Engineer: The target is a DUF3168 domain-containing protein from Hyphomicrobiales.

Target sequence: MADPVFELQGAIITRLRATPAVTALVPAERIRDIPNATWTNVDYISVGPSNFMPDDYDCVDGGEVMIQFDCWSVTGLATVRAIADALRVATRDWVPALATNRVVSFSHWRTDYIRNPPINQASVRFTAIIDAI

Starting minibinder sequence: SNMRAMIREIREMIEEVEELLEELRELAGDDEETQENFERYEHMFKNARKQFDRLEANEDSDSPEDVFKLVRVKAVAPHLIRRIERMIAELQ

Computed backbone of the complex, before any changes:
Amino acid sequence: MADPVFELQGAIITRLRATPAVTALVPAERIRDIPNATWTNVDYISVGPSNFMPDDYDCVDGGEVMIQFDCWSVTGLATVRAIADALRVATRDWVPALATNRVVSFSHWRTDYIRNPPINQASVRFTAIIDAI
Amino acid sequence: SNMRAMIREIREMIEEVEELLEELRELAGDDEETQENFERYEHMFKNARKQFDRLEANEDSDSPEDVFKLVRVKAVAPHLIRRIERMIAELQ
């Protein structure tokens, strides 16, 4: 009875925290759903917006997930680009294993860079197809 | 081999997805939401096609790992077909 978006989010966080190329840029403790409010001058990764588009049938558990991870840096655009690229590479050719849902397809979809001085943001969006079990 | 039979089946579905994507492209017009969905489905298809091409190039493999990967690719195409067909119907 688990939310596929929540399970996928957790799997991605676990993957990123376990990837040295990512943690070299952003320590594992700064990769989480809700960032610490005191993080005003550090680089971090947080979970952004998500959505779930169910299959066409009523009461079907499967569907499509879009999920965004946000990379933040006050250091510079080059830094936030490096973090976003590390996320993309860390998840390339990877199919998450979820506890109660089956992932049919998973991939990086798009990265957007958002200028909002003094902070730099990369919005890294992933897309997935979740099969009903 | 069982891989060869699956490869033929997947190729037929790939051709169907390609036709549906072209139809959706023509219907999308200037609507931003439809264009974004088209681009997303096109991305998913290209990703699956890339994986399929790798497996097709190695069609004589008896590796359980390669068979498993091919089964995953086979599962993607019906999902794409259903979603693209729904969008086309909604636009008409």

All structures and binding effects here are computed, not measured.

Should the binder's R86K variant bind the target worse than the starting design?

Analyst: No, it is predicted to bind better, and it becomes the current lead. On binder helix 3, lysine keeps arginine's salt bridge to target D56 but no longer rests against that residue. Elsewhere, binder A75 meets target V104, H79 hydrogen-bonds to target E64, and R83 to the backbone of target M53, while R72 loses a backbone bond to target V103. The gain may come from these small adjustments along the helix.

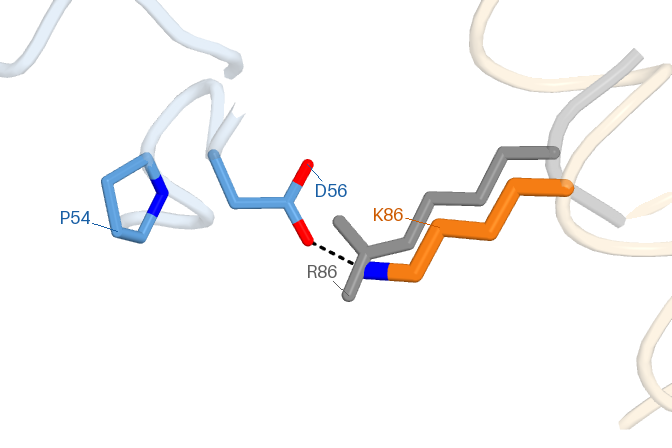
R86K near target P54 and D56, with the old side chain gray, the new one orange and target residues blue. The close-ups each come from a single predicted structure, whose polar contacts are dashed; the discussion ignores those that don't recur across predictions.

Engineer: Does R54L+R83E weaken or strengthen binding?

Analyst: It weakens predicted binding greatly, and no reliable complex emerges. Binder R54, on helix 2, only grazes target D93. Binder R83 does more, bonding to the backbone of target M53 and P54 and pairing with D55. Glutamate cannot donate those hydrogen bonds and would bring negative charge to an acidic patch. That is a plausible cause, though the two substitutions are not separated.

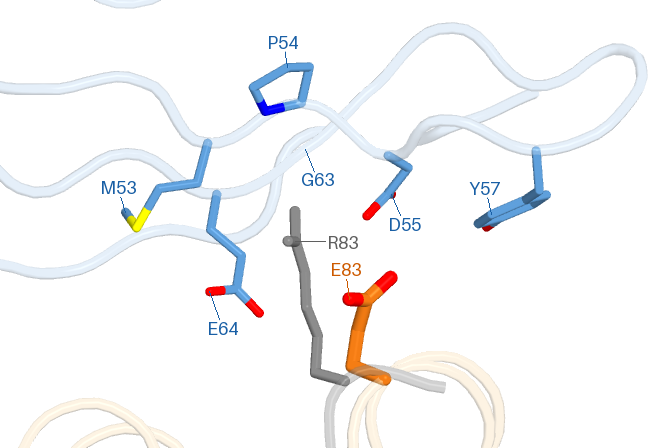
R83E with target M53, P54, D55 and E64.

Engineer: What's M44P+K86R likely to do to binding?

Analyst: Likely diminish it severely, with no dependable binding mode predicted. Binder M44 lies against target E64, T127 and I129. Proline would remove that long nonpolar side chain and could distort helix 2. K86R restores the less favored starting residue, but the starting design still forms an interface, so proline is the stronger suspect.

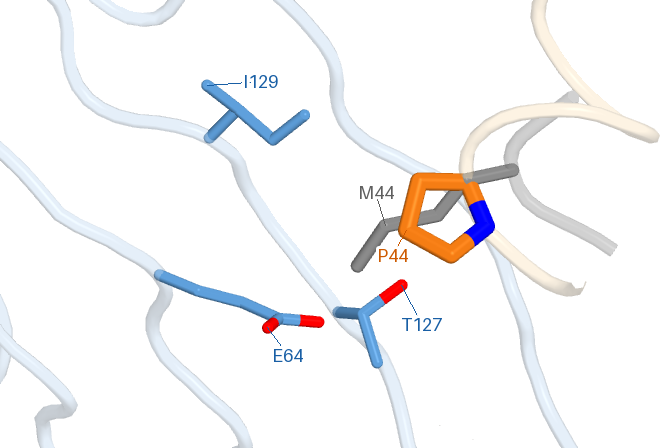
M44P with target E64, T127 and I129.

Engineer: Should E39D+Y41F bind worse than the current lead?

Analyst: Yes, it is predicted to be worse, and its placement on the target is uncertain. On helix 2, binder E39 forms a salt bridge with target R110, and Y41 hydrogen-bonds to target E64. Aspartate shortens the reach of the acid, while phenylalanine lacks the bonding hydroxyl. Either change, or both, could be responsible.

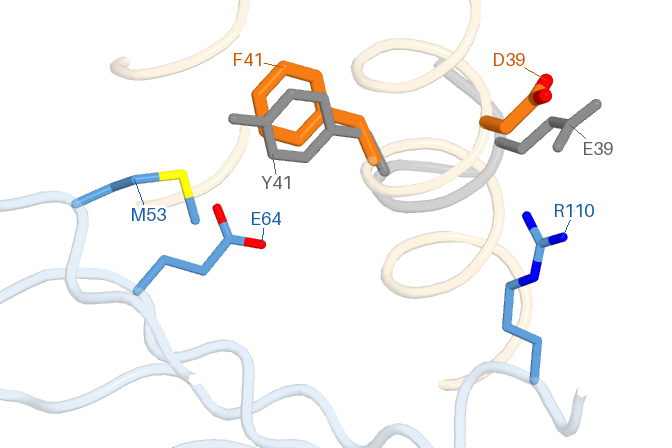
E39D+Y41F with target M53, E64 and R110.

Engineer: Does E36W weaken or strengthen binding?

Analyst: It weakens it in the prediction, so the current lead still carries only R86K. Binder E36, on helix 2, pairs with target R125, and tryptophan gives up that charge. The model cannot place this variant reliably, so it does not show what the ring does instead.

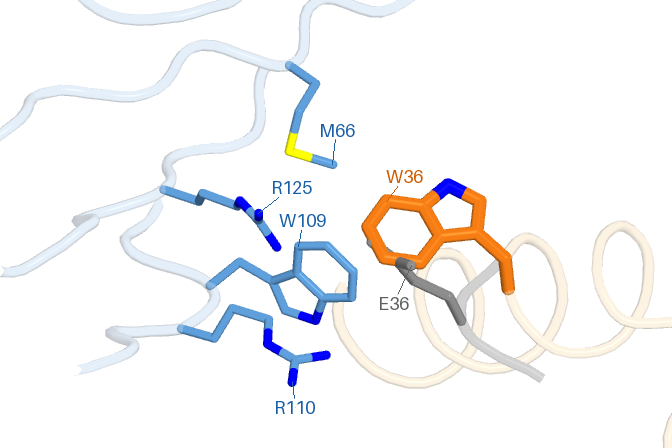
E36W with target M66, W109, R110 and R125.

Engineer: What's R40M likely to do to binding?

Analyst: Likely enhance it greatly, according to the model, and it joins R86K in the current lead. Binder R40, on helix 2, has a salt bridge with target E64 and leans on W109. Methionine gives up the bridge and nestles against target M66, W109 and T127, a largely nonpolar patch on the strands that probably suits an uncharged, flexible chain. Binder H43 also gains contact and a hydrogen bond with target T127, and N47 reaches target S107. The gain comes despite binder H79 losing its bond to target E64 and R83 its bridge to D55.

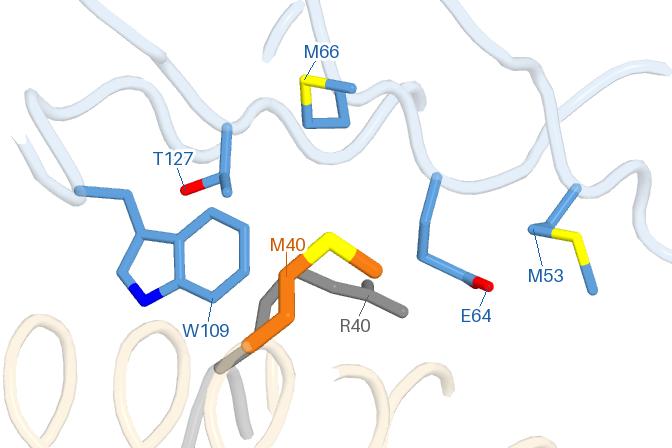
R40M with target E64, M66, W109 and T127.

Engineer: Should E36W+V76A bind worse than the current lead?

Analyst: No, it is expected to bind better, and both substitutions are carried forward. Binder W36 trades the salt bridge for a broad ring lying against target W109 and R125. On helix 3, alanine only brushes target V104 and I129, where valine sat snugly. Binder N47 gains a hydrogen bond to target S105, and H79 one to target D55. Since E36W alone fared worse earlier, tryptophan may need M40 nearby, or the smaller A76 may let the helices settle. Neither substitution can take the credit alone.

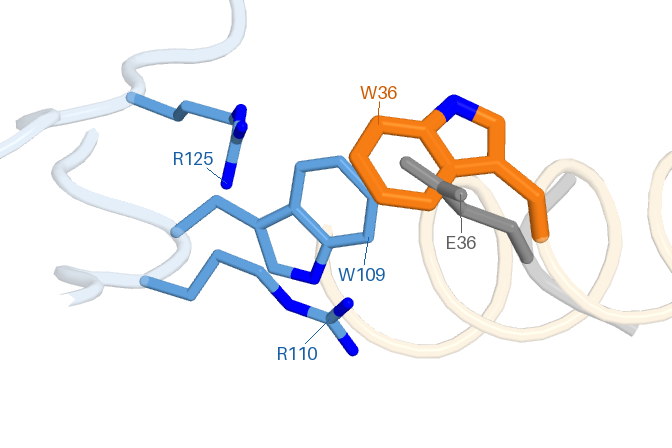
E36W with target W109, R110 and R125.

Engineer: Does H43Y+R54E weaken or strengthen binding?

Analyst: It weakens predicted binding sharply, leaving no trustworthy complex. Binder H43, on helix 2, hydrogen-bonds to target S107, T127 and the backbone of H108, and fits against W109. Tyrosine is larger and probably cannot reproduce that arrangement. Binder R54 now has a salt bridge with target D93, which glutamate could turn into repulsion. Both may contribute.

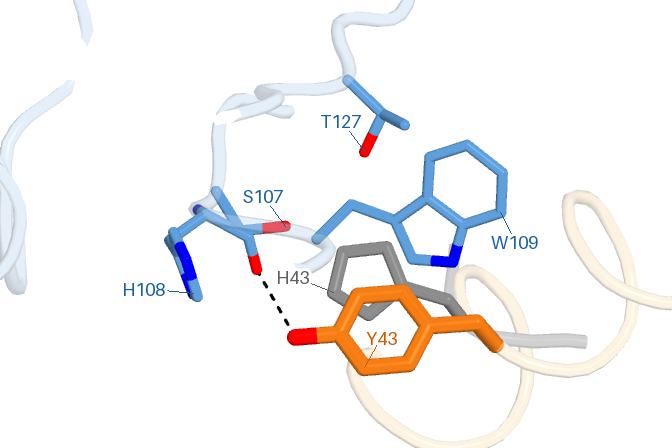
H43Y with target S107, H108, W109 and T127.

Engineer: What's R83Q likely to do to binding?

Analyst: Likely nothing much in the prediction, so the current lead keeps arginine. Glutamine preserves the hydrogen bonds to the backbone of target M53 and P54 and replaces the salt bridge to E64 with a hydrogen bond. It loses side-chain contact with M53, while binder H79 settles against target D55 and D131. This suggests that donating hydrogen bonds matters more at position 83 than positive charge.

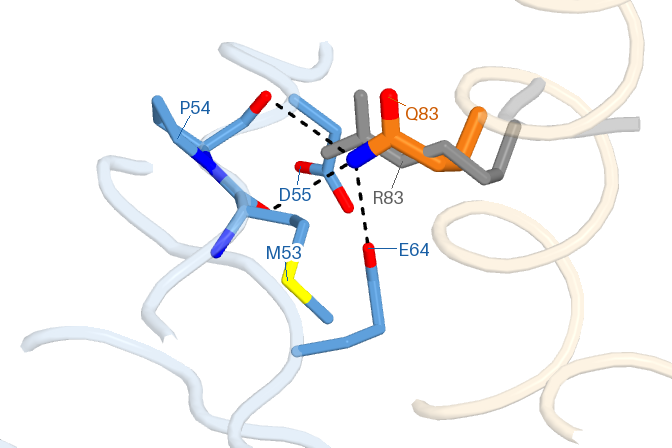
R83Q with target M53, P54, D55 and E64.

Engineer: Should A76L+R82Q bind worse than the current lead?

Analyst: Yes, far worse by prediction, with no well-defined docking. Binder A76 is only just in contact with target V104 and I129, and R82, also on helix 3, skims target D55 and Y57. Alanine and valine have both been accommodated at 76, but the longer leucine may push the helix off the strands. Losing the charge at 82 could also play a part.

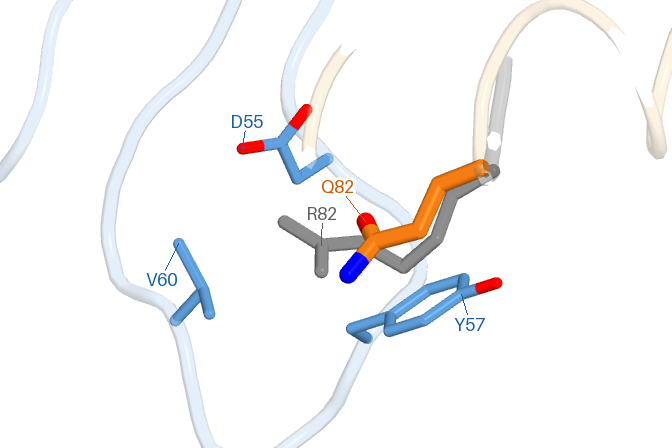
R82Q with target D55, Y57 and V60.

Engineer: Does R83K weaken or strengthen binding?

Analyst: Neither; predicted binding is steady, and the current lead stands. Lysine keeps the bond to the target M53 backbone and the salt bridge to E64, drops the bond to P54 and adds a bridge to D55. Binder H79 loses its own bond to D55. The exchanges appear to balance, consistent with this site accepting various long hydrogen-bond donors.

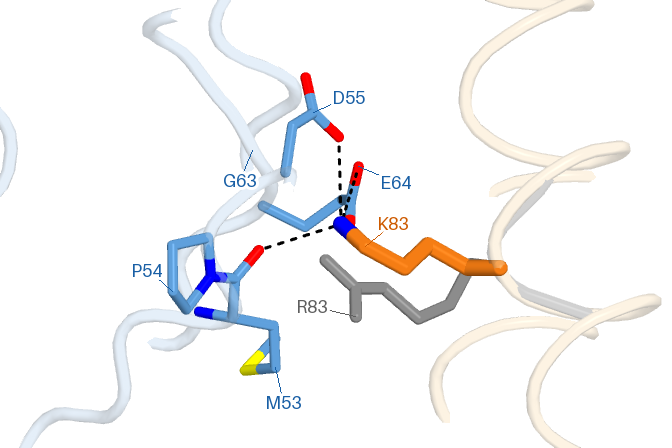
R83K with target M53, P54, D55 and E64.

Engineer: What's H43Q likely to do to binding?

Analyst: Likely diminish it drastically, and the model finds no convincing complex. This isolates binder H43 and its bonds to target S107, H108 and T127. Glutamine can also donate and accept hydrogen bonds, so polarity alone seems insufficient. The rigid, compact ring probably holds its nitrogens in the right places while lying against target W109.

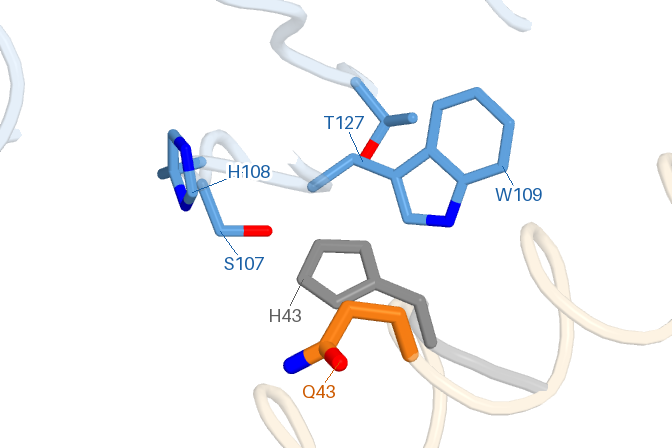
H43Q with target S107, H108, W109 and T127.

Engineer: Should H43L+R83K bind worse than the current lead?

Analyst: Yes, it is predicted to be much worse, again without a reliable placement. R83K alone makes little difference on this same lead, which points to H43L. Leucine offers nonpolar surface to target W109, but its side chain cannot bond to S107, T127 or the H108 backbone, and might leave those polar groups covered without partners.

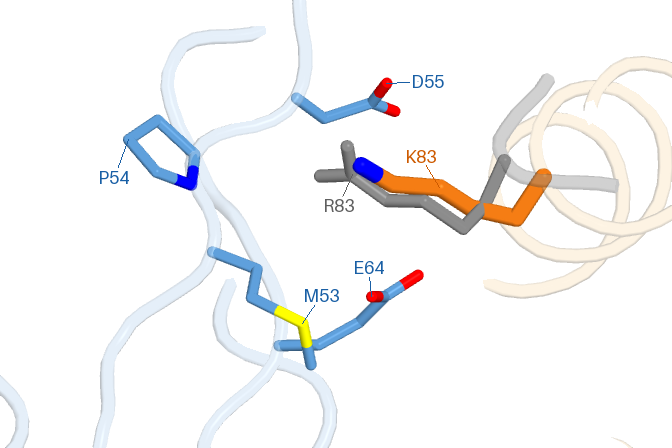
R83K with target M53, P54, D55 and E64.

Engineer: Does E39Q weaken or strengthen binding?

Analyst: Neither; it holds steady in the model, and E39 stays. Glutamine loses the salt bridge to target R110 and makes only glancing contact with W109 and R110. The bridge therefore looks dispensable in the current lead. Its loss may not explain the earlier E39D+Y41F result either, although that trial used a different background.

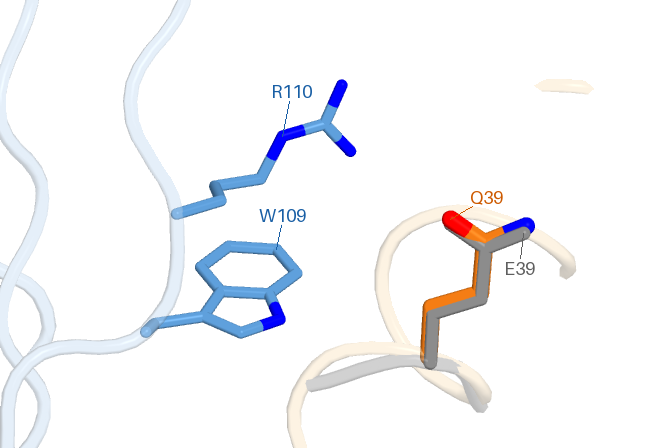
E39Q with target W109 and R110.

Engineer: What's R82K likely to do to binding?

Analyst: Likely nothing, as the prediction is about level, so it is not adopted. Binder R82 is at the fringe of target D55 and Y57, and lysine keeps the charge with just a faint touch on Y57. There seems to be little here to lose.

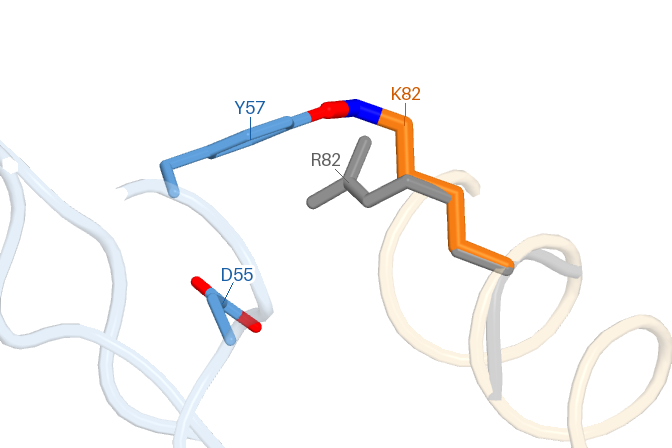
R82K with target D55 and Y57.

Engineer: Should R82Y bind worse than the current lead?

Analyst: No, predicted binding is about the same, and the current lead is unchanged. Tyrosine lies against the target loop at D55, D56 and Y57, and binder P78 also meets Y57. However, binder H79 loses its bond to target D131, R83 its bond to the M53 backbone, and K86 its bridge to D56. The added surface apparently offsets those losses and no more. Position 82 can evidently do without charge, which shifts suspicion in A76L+R82Q toward leucine without settling it.

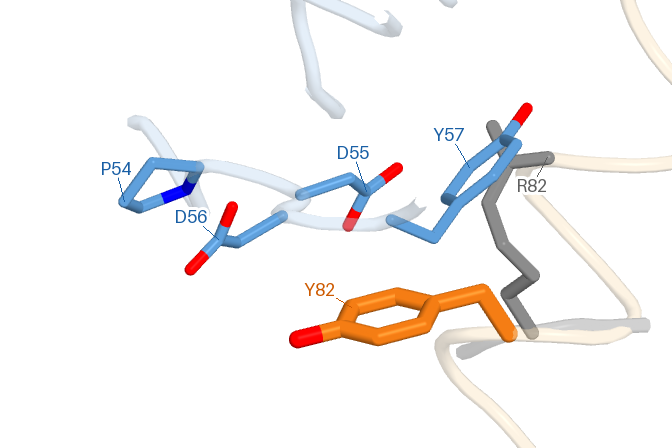
R82Y with target D55, D56 and Y57.

Engineer: Which design is best overall?

Analyst: The one carrying E36W+R40M+V76A+R86K. It is predicted to bind far better than the starting design, with a confidently modelled interface.

Final sequence: SNMRAMIREIREMIEEVEELLEELRELAGDDEETQWNFEMYEHMFKNARKQFDRLEANEDSDSPEDVFKLVRVKAAAPHLIRRIEKMIAELQ

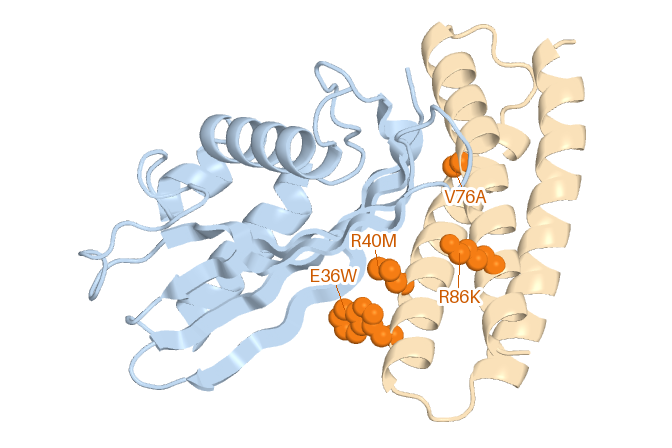
The whole final complex, with the target pale blue, the binder pale orange and the side chains that differ from the start as orange spheres.

Engineer: What does this target want from a binder?

Analyst: The predictions favor nonpolar coverage of its strands around a precise polar anchor. On binder helix 2, that anchor is H43, bonded to target S107, T127 and the H108 backbone. Around it, methionine at 40 covers target M66, W109 and T127 and gives the largest single-substitution gain, while M44 covers T127 and I129. Tryptophan at 36 is favored only in the company of M40 and A76. Binder Y41, N47 and R54 add polar links to target E64, S105 and D93, though none is tested alone.

On helix 3, the predictions favor a small residue at 76, with binder R72 and A75 against target V104 and L80 against I129. Binder H79 bonds to target D55, E64 and D131. Position 83 suits a long donor, whether arginine, lysine or glutamine, and lysine is preferred to arginine at 86, opposite target D56. Position 82 tolerates lysine or tyrosine, and 39 tolerates glutamine.

The predictions argue most clearly against replacing H43. With less certainty, because these substitutions come in pairs, they also discourage proline at 44, leucine at 76, the E39D+Y41F combination, and acids at 54 or 83, where the target is already negatively charged.